Substitutions in a nanobody designed against a RelE/ParE family toxin

The target is a type II toxin-antitoxin system RelE/ParE family toxin from Mucilaginibacter: MDEFEIFWSDEARKTFVEVIEYLEYKWTIKEINDFISRTDSILIKIRTNPFLFQQHKNDPSIRQAVLHPNVSLLYRVTDDQKIIFLLTFWDNRQDSERLKIE

The starting binder is this nanobody, numbered sequentially along its chain: QVQLQESGGGLVQAGGSLRLSCAAAGRTRFLRTMGWFRQAPGKEREFVGTMNLRSGSTYYADSVKGRFIISRDNAKNTVYLQMNSLKPEDTAVYYCAASYLYRRTRQDFLYWGQGTQVTVSS

Folding the sequences together gives this model.
């Protein structure tokens, strides 16, 4: 089976940590663990099915996986190279015009 | 934020043993994985082994299975790499790594120590 290789952008690394630190302040330990577990599950799923989740409305090369009502993972798929590039962990209510292509 | 500090590196003769330590500080409560990577001069950083911090389960690269053992302190936040039957090919800088995820690839690790040198002489 062909699996895609996942690469983390610097922005994705930073924002993932920021979400966890924010959740520690606002959420229970269980909620933070559930978020971590869902993220892990989604990363497993997209390695074999990178188009499982919907396209981002402003850029069809970008996919959006909802991790929590307020947090989504945005990632880009380069199908011919079998690469998934994690872009950011994004607040679902933020204006998508601020997202720029790397 | 998580800070990782390796210690225990040094010079050892082939066939000998060495124990590395990695102390984690900071926001360690949600870490799921800690592990070890190594890098010889001019080579890419390679996987050595990991521990699932919830279950205690370990997983090793084929090149070190049966010789290296990952363990942890019951007081938590410190993992060890017991290296036995060392060979000159084990010479490298050893890095501790940590992640909030159970994934074991290099790209999944978010925090890294500065490394500790292990030199195995013949």
């Amino acid at each position: 089976m062909d699996e895609f290789e996942i690469f983390w952008s610097d922005e994705a690394r930073k924002t993932f940590v920021e979400v966890i630190e924010y959740l520690e302040y606002k959420w229970t330990i269980k909620e933070i663990n559930d978020f971590i577990s869902r993220t892990d599950s989604i990363l497993i799923k997209i390695r074999t099915n990178p188009f499982l989740f919907q396209q981002h409305k402003n850029d069809p090369s970008i996919r959006q996986a909802v991790l929590h009502p307020n947090v989504s993972l945005l990632y880009r798929v380069t199908d011919d190279q079998k690469i998934i590039f994690l872009l950011t962990f994004w607040d679902n209510r933020q204006d998508s015009e601020r997202l720029k292509i790397e | 934020q998580v800070q990782l500090q390796e210690s225990g590196g040094g010079l050892v003769q082939a066939g000998g043993s060495l124990r590395l330590s990695c102390a984690a500080a900071g926001r360690t409560r949600f870490l799921r994985t800690m592990g070890w990577f190594r890098q010889a001069p001019g080579k890419e950083r390679e996987f050595v082994g990991t521990m699932n911090l919830r279950s205690g389960s370990t997983y090793y690269a084929d090149s070190v299975k049966g010789r290296f053992i990952i363990s942890r302190d019951n007081a938590k936040n410190t993992v060890y790499l017991q290296m036995n039957s060392l060979k000159p090919e084990d010479t490298a800088v050893y890095y501790c790594a940590a992640s909030y995820l159970y994934r074991r690839t290099r790209q999944d690790f978010l925090y890294w120590g500065q490394g500790t040198q292990v030199t195995v002489s013949s």

All structures and binding outcomes here are computed predictions, and none comes from an assay.

Problem: What do the binder substitutions R27K and R32L do to affinity for the target?

Solution: They sharply reduce predicted affinity, so the starting design remains the incumbent, the best so far. In its CDR1 loop, Arg27 forms a salt bridge with target Glu24, while Arg32 hydrogen-bonds to target Asn33. Lysine keeps the charge, but leucine's side chain cannot hydrogen-bond, which may matter more. The variant has no reliable bound structure to check this against.

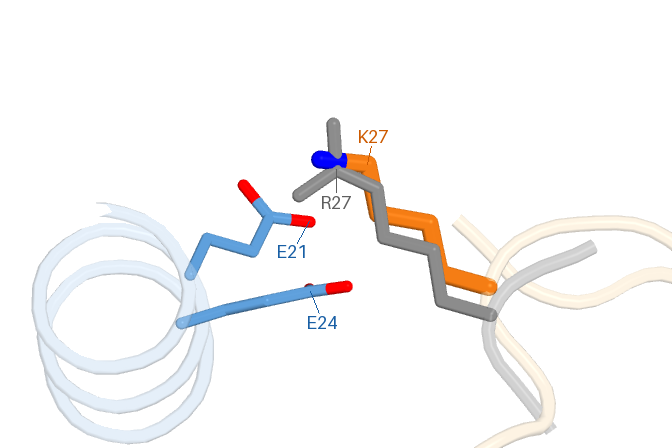
R27K near target Glu21 and Glu24, with the old side chain gray, the new one orange and the target blue. Throughout, dashed lines are the polar contacts of just the one model drawn; the text counts only contacts that most of the models share.

Problem: Do R104K, R106G and Q107D help or harm binding?

Solution: Neither, really, according to the prediction, and the incumbent stays. Binder positions 104 and 106, in CDR3, make no lasting contact before or after. Binder Asp107 gives up glutamine's hydrogen bonds to target Trp8 and Arg13. In possible compensation, binder Asp108 settles against Trp8, and binder Arg103 no longer sits near the like charge of target Arg47.

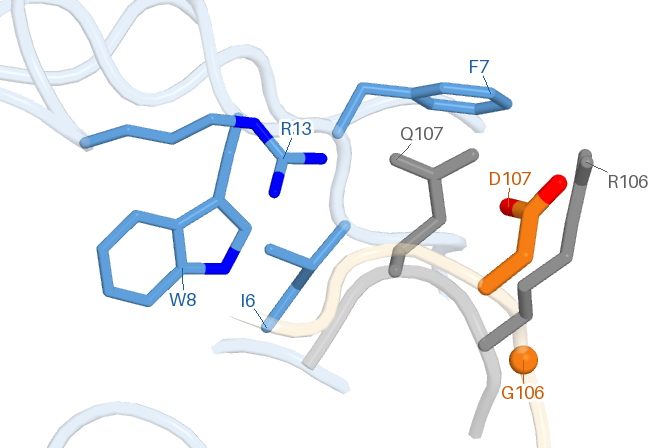
Q107D and R106G with target Ile6, Phe7, Trp8 and Arg13.

Problem: Will the target be bound less tightly after F30G, Y100D and R103W?

Solution: Yes, far less tightly in the model. Binder Phe30 lies against target Glu24, Ile29, Ile32, Asn33 and Ile36, and binder Tyr100 against target Phe16 and Ile20. Removing both rings probably uncovers this largely hydrophobic helical surface. The variant cannot be placed with confidence, so the tryptophan's role is unknown.

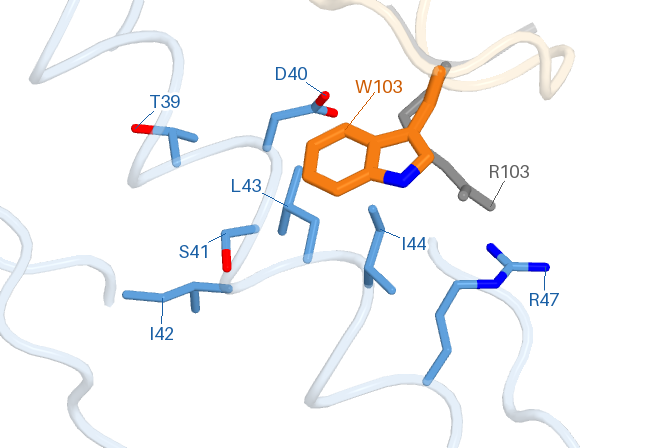
R103W, laid onto the incumbent's pose, near target Asp40, Leu43 and Arg47.

Problem: Would a variant with F30G and Y102G be preferred over the incumbent?

Solution: No, the incumbent is predicted to bind far better. The binder again loses Phe30, now along with the Tyr102 ring that rests on target Asp40, and no dependable complex emerges. Glycine offers no side chain for packing and may also loosen both loops.

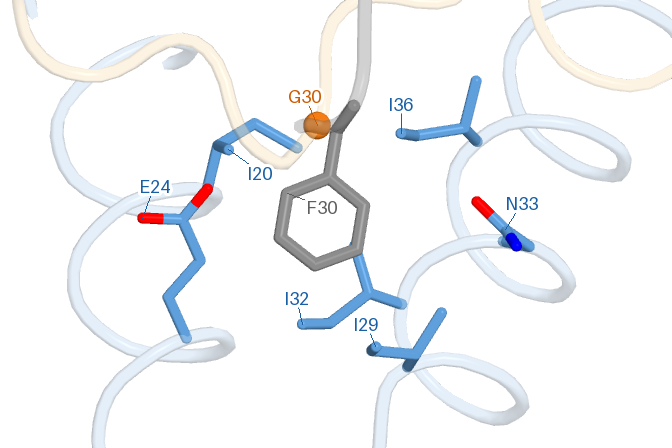
F30G among target Glu24, Ile29, Ile32, Asn33 and Ile36.

Problem: Is a variant with R54K and R103I a stronger binder than the incumbent?

Solution: Yes, it is predicted to be stronger, and both substitutions carry forward. Binder Arg103 sits near target Arg47, positive beside positive, whereas its replacement packs against target Leu43. Exchanging repulsion for a hydrophobic contact plausibly outweighs the hydrogen bond to target Asn33 that is lost at binder position 54 in CDR2.

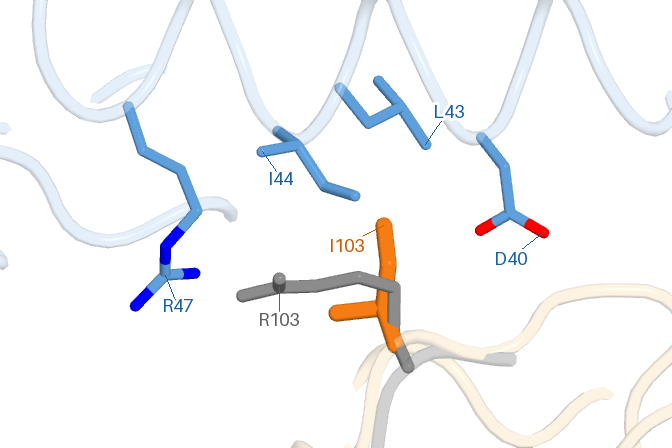
R103I beside target Asp40, Leu43, Ile44 and Arg47.

Problem: What happens to affinity with R27Y, R29V and R32Y?

Solution: Predicted affinity falls steeply. These binder arginines supply the salt bridge to target Glu24, contact with target Ile29 and a hydrogen bond to target Asn33, respectively. Without them the model finds no convincing fit, perhaps because CDR1 needs positive charge to complement the acidic residues nearby.

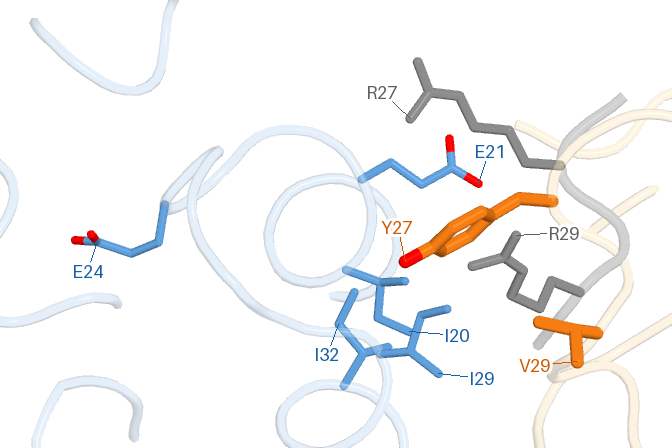
R27Y and R29V near target Glu21, Glu24 and Ile29.

Problem: Is binding helped or harmed by Y102N, Q107S and D108A?

Solution: Helped, by prediction, and this variant becomes the incumbent. Binder Ser107 fits against Phe7 and Trp8 on a target strand and hydrogen-bonds to the Trp8 backbone, suggesting that a short polar side chain suits this spot. Binder Ala108 packs against Trp8 in place of aspartate's hydrogen bond. Binder Asn102 loses tyrosine's packing but keeps its backbone hydrogen bond to target Asp40. The credit cannot be divided among the three.

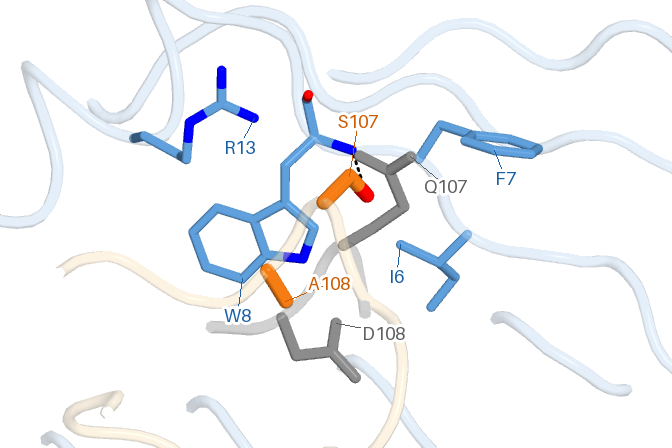
Q107S and D108A alongside target Ile6, Phe7, Trp8 and Arg13.

Problem: Will R32F and T105L loosen the binder's hold on the target?

Solution: Yes, the modelled hold is much looser. In the incumbent, Arg32 now hydrogen-bonds to target Asn33 and Ser37, leans on target Ile36 and forms a salt bridge with target Asp40. Phenylalanine keeps none of this. Binder Leu105 gains packing against target Ile6, apparently too little to replace that polar network.

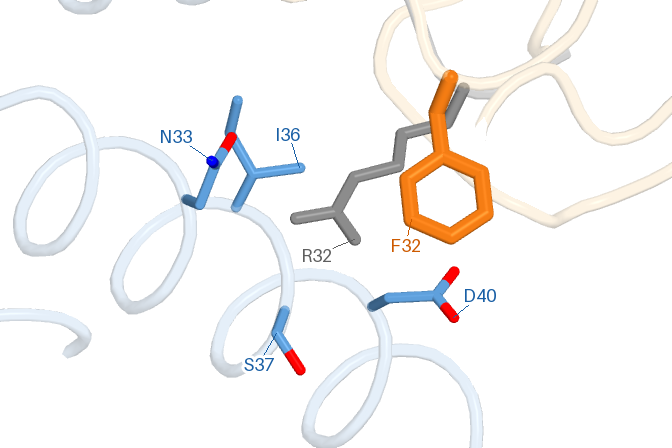
R32F facing target Asn33, Ile36, Ser37 and Asp40.

Problem: Would the combination of Y100F, S107Y and Y111G engage the target better than the incumbent?

Solution: No, the incumbent is expected to bind much better. Binder Phe100 preserves the contacts with target Phe16 and Ile20. The bulky binder Tyr107, however, loses serine's packing and hydrogen bond with target Trp8, a likely cost. Binder Tyr111 only grazes target Val17, though glycine there could unsettle the loop.

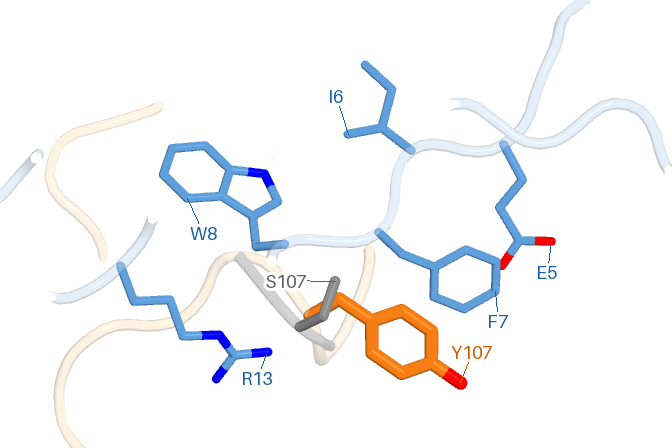
S107Y next to target Phe7, Trp8 and Arg13.

Problem: Do Y100H and F109M make a stronger binder than the incumbent?

Solution: Yes, computed binding is stronger, and both are kept. Binder His100 stays against target Ile20 but leaves target Phe16, while binder Met109 only brushes target Arg13, as phenylalanine does. The contacts do not explain this gain.

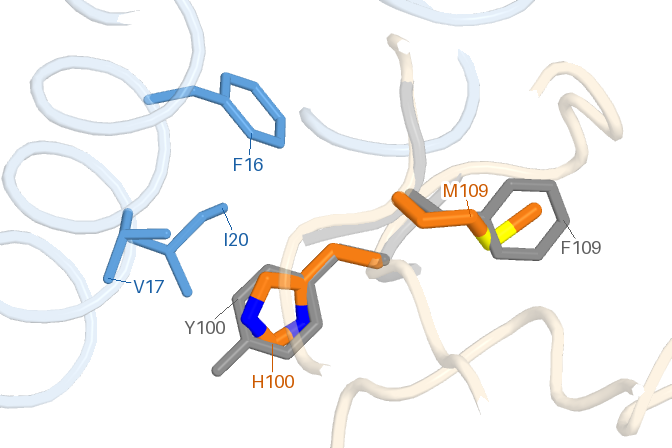
Y100H and F109M with target Phe16, Val17 and Ile20.

Problem: How does affinity respond to F30Y, K54H and L101H?

Solution: It is predicted to drop a long way. Binder Leu101 nestles among target Trp8, Phe16, Thr39 and Asp40, but histidine reaches only the aromatic pair. Binder Tyr30 loses target Ile29, and binder position 54 has little contact to lose. Adding polarity at two hydrophobic anchors is the likely trouble, even though binder Asn102 engages Asp40 more fully.

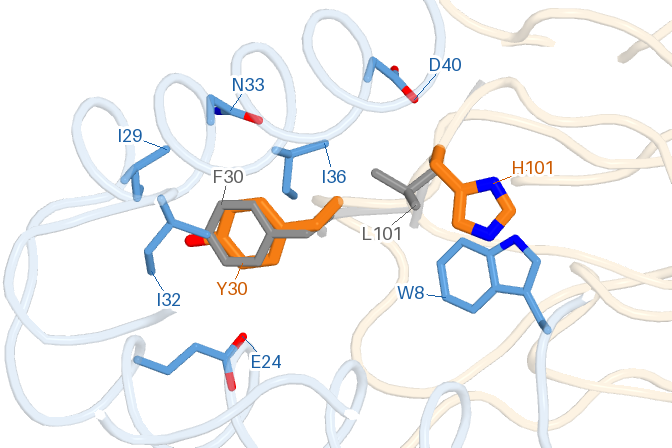
F30Y and L101H among target Trp8, Ile29, Ile32, Ile36 and Asp40.

Problem: Put plainly, do N102Y and I103E help or harm?

Solution: Neither: predicted binding is about the same, so the incumbent stays. Binder Tyr102 regains its packing against target Asp40. Binder Ile103 by now makes only glancing contact, whereas glutamate there lies against target Trp8 and Leu43 and forms a salt bridge with target Arg47. The cost of drawing a charge out of water may cancel these gains.

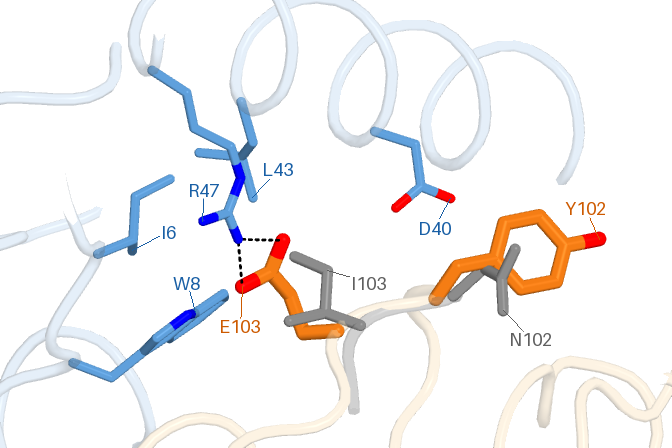
I103E and N102Y near target Trp8, Asp40, Leu43 and Arg47.

Problem: Is the target held less tightly after H100Y, N102Y and A108E?

Solution: Yes, much less tightly, the model predicts. The restored binder tyrosines recover packing against target Phe16 and Asp40, and binder Glu108 pairs with target Arg47. Meanwhile binder Ser107, itself unchanged, loses its packing and hydrogen bond with target Trp8. The fit along that strand may matter more than the added contacts.

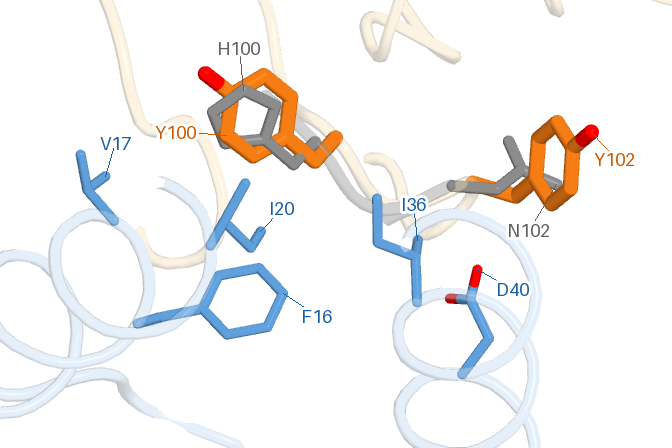
H100Y and N102Y with target Phe16, Ile20, Ile36 and Asp40.

Problem: Would a design carrying L101K and S107Y be chosen over the incumbent?

Solution: No, predicted binding strongly favors the incumbent. Lysine brings a charge to where binder Leu101 meets target Trp8 and Phe16, and tyrosine again replaces the serine bonded to the target strand. Either could be damaging, and with no trustworthy structure for the variant, both explanations remain inferences.

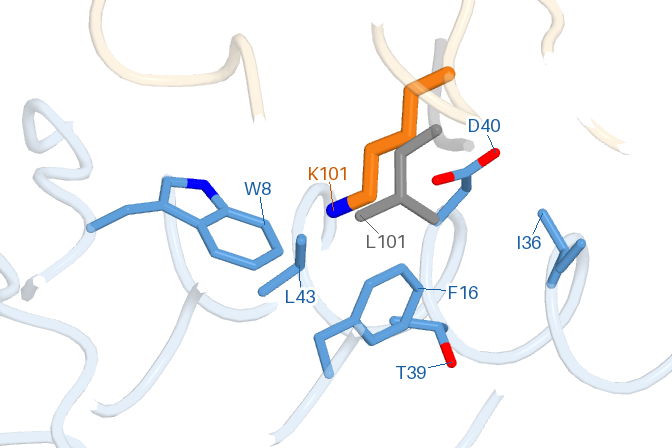
L101K among target Trp8, Phe16, Thr39 and Asp40.

Problem: Is the binder stronger with S107P and L110I?

Solution: No, it is computed to be far weaker. Binder Pro107, lacking both a hydroxyl and a backbone NH, makes no lasting contact with the target. Binder Leu110 spans target Arg13, Phe16 and Val17, but isoleucine, which branches closer to the backbone, keeps only Phe16. Farther away, binder Arg32 also loses a hydrogen bond to target Asn33.

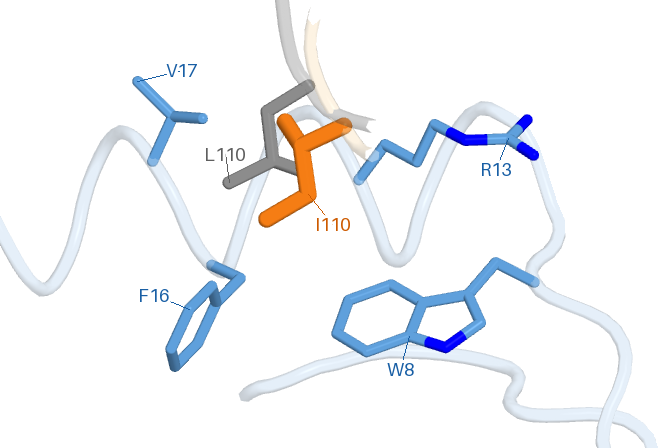
L110I beside target Trp8, Arg13, Phe16 and Val17.

Problem: What do F30I and A108L do to affinity?

Solution: They reduce predicted affinity. Binder Leu108 adds contacts with target Ile6 and Leu43, but binder Ile30 touches only target Ile20 and Glu24, leaving the patch around target Ile29, Ile32 and Ile36. Its binder neighbors Arg29 and Arg32 lose contacts too, suggesting that the phenylalanine ring helps seat the loop.

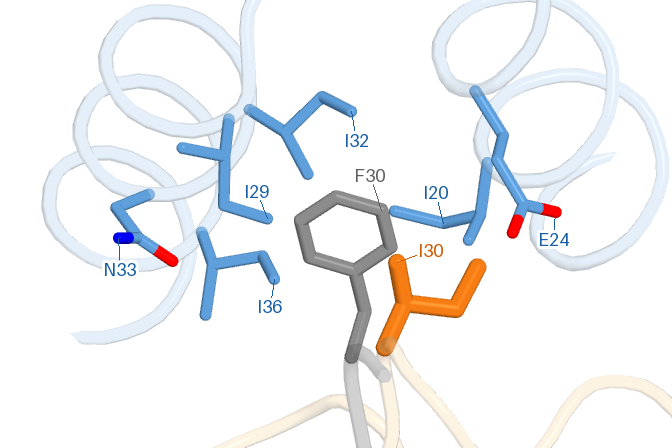
F30I among target Ile20, Glu24, Ile29, Ile32 and Ile36.

Problem: Do I103R, S107Q and A108D, all returns to starting residues, help or harm binding?

Solution: They greatly harm predicted binding. Binder Arg103 again faces the positive target Arg47, binder Gln107 lacks serine's hydrogen bond to the target Trp8 backbone, and binder Asp108 scarcely reaches Trp8. The salt bridge from binder Arg32 to target Asp40 also disappears. This agrees with the earlier steps that replaced these residues.

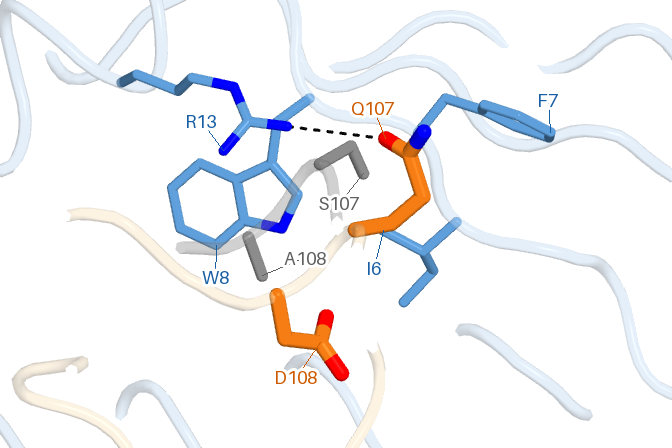
S107Q and A108D alongside target Ile6, Phe7, Trp8 and Arg13.

The best design overall carries R54K, Y100H, Y102N, R103I, Q107S, D108A and F109M. It has a confidently modelled interface and is predicted to bind far better than the start: QVQLQESGGGLVQAGGSLRLSCAAAGRTRFLRTMGWFRQAPGKEREFVGTMNLKSGSTYYADSVKGRFIISRDNAKNTVYLQMNSLKPEDTAVYYCAASHLNIRTRSAMLYWGQGTQVTVSS

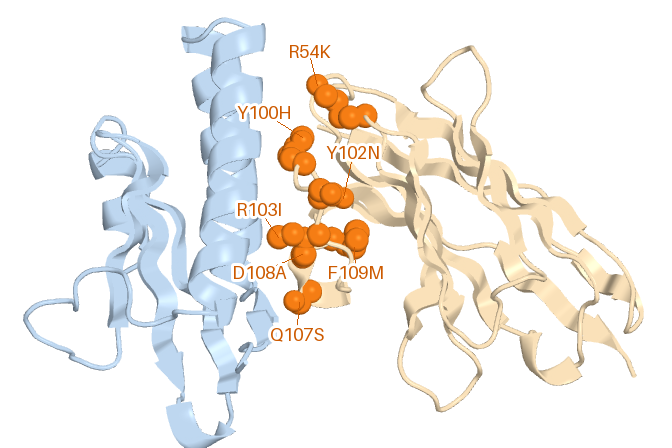
The final complex, with the target pale blue, the binder pale orange and the side chains that differ from the start as orange spheres.

What does this target want from a binder? Every step changes several residues, so preferences at single positions are inferred. In CDR1, the predictions favor a nonpolar ring, Phe30, on the isoleucine-rich surface of the target's helices. They favor arginines on either side, with binder Arg27 pairing with target Glu24 and binder Arg32 reaching target Asn33, Ser37 and Asp40.

In CDR3, they favor leucines at binder positions 101 and 110 around target Phe16, and the small Ser107 and Ala108 against target Trp8, where serine can bond to the strand's backbone. Binder His100 covers target Ile20. Binder positions 102 and 103 look more tolerant: the first bonds to target Asp40 through its backbone, and the second appears to accept isoleucine or glutamate.

The predictions argue against placing positive charge beside target Arg47, making binder position 30 smaller or more polar, putting polar or charged groups at 101, replacing Arg32 with a hydrophobic residue, or putting tyrosine or proline at 107. They do not reward new contacts gained at the expense of these anchors.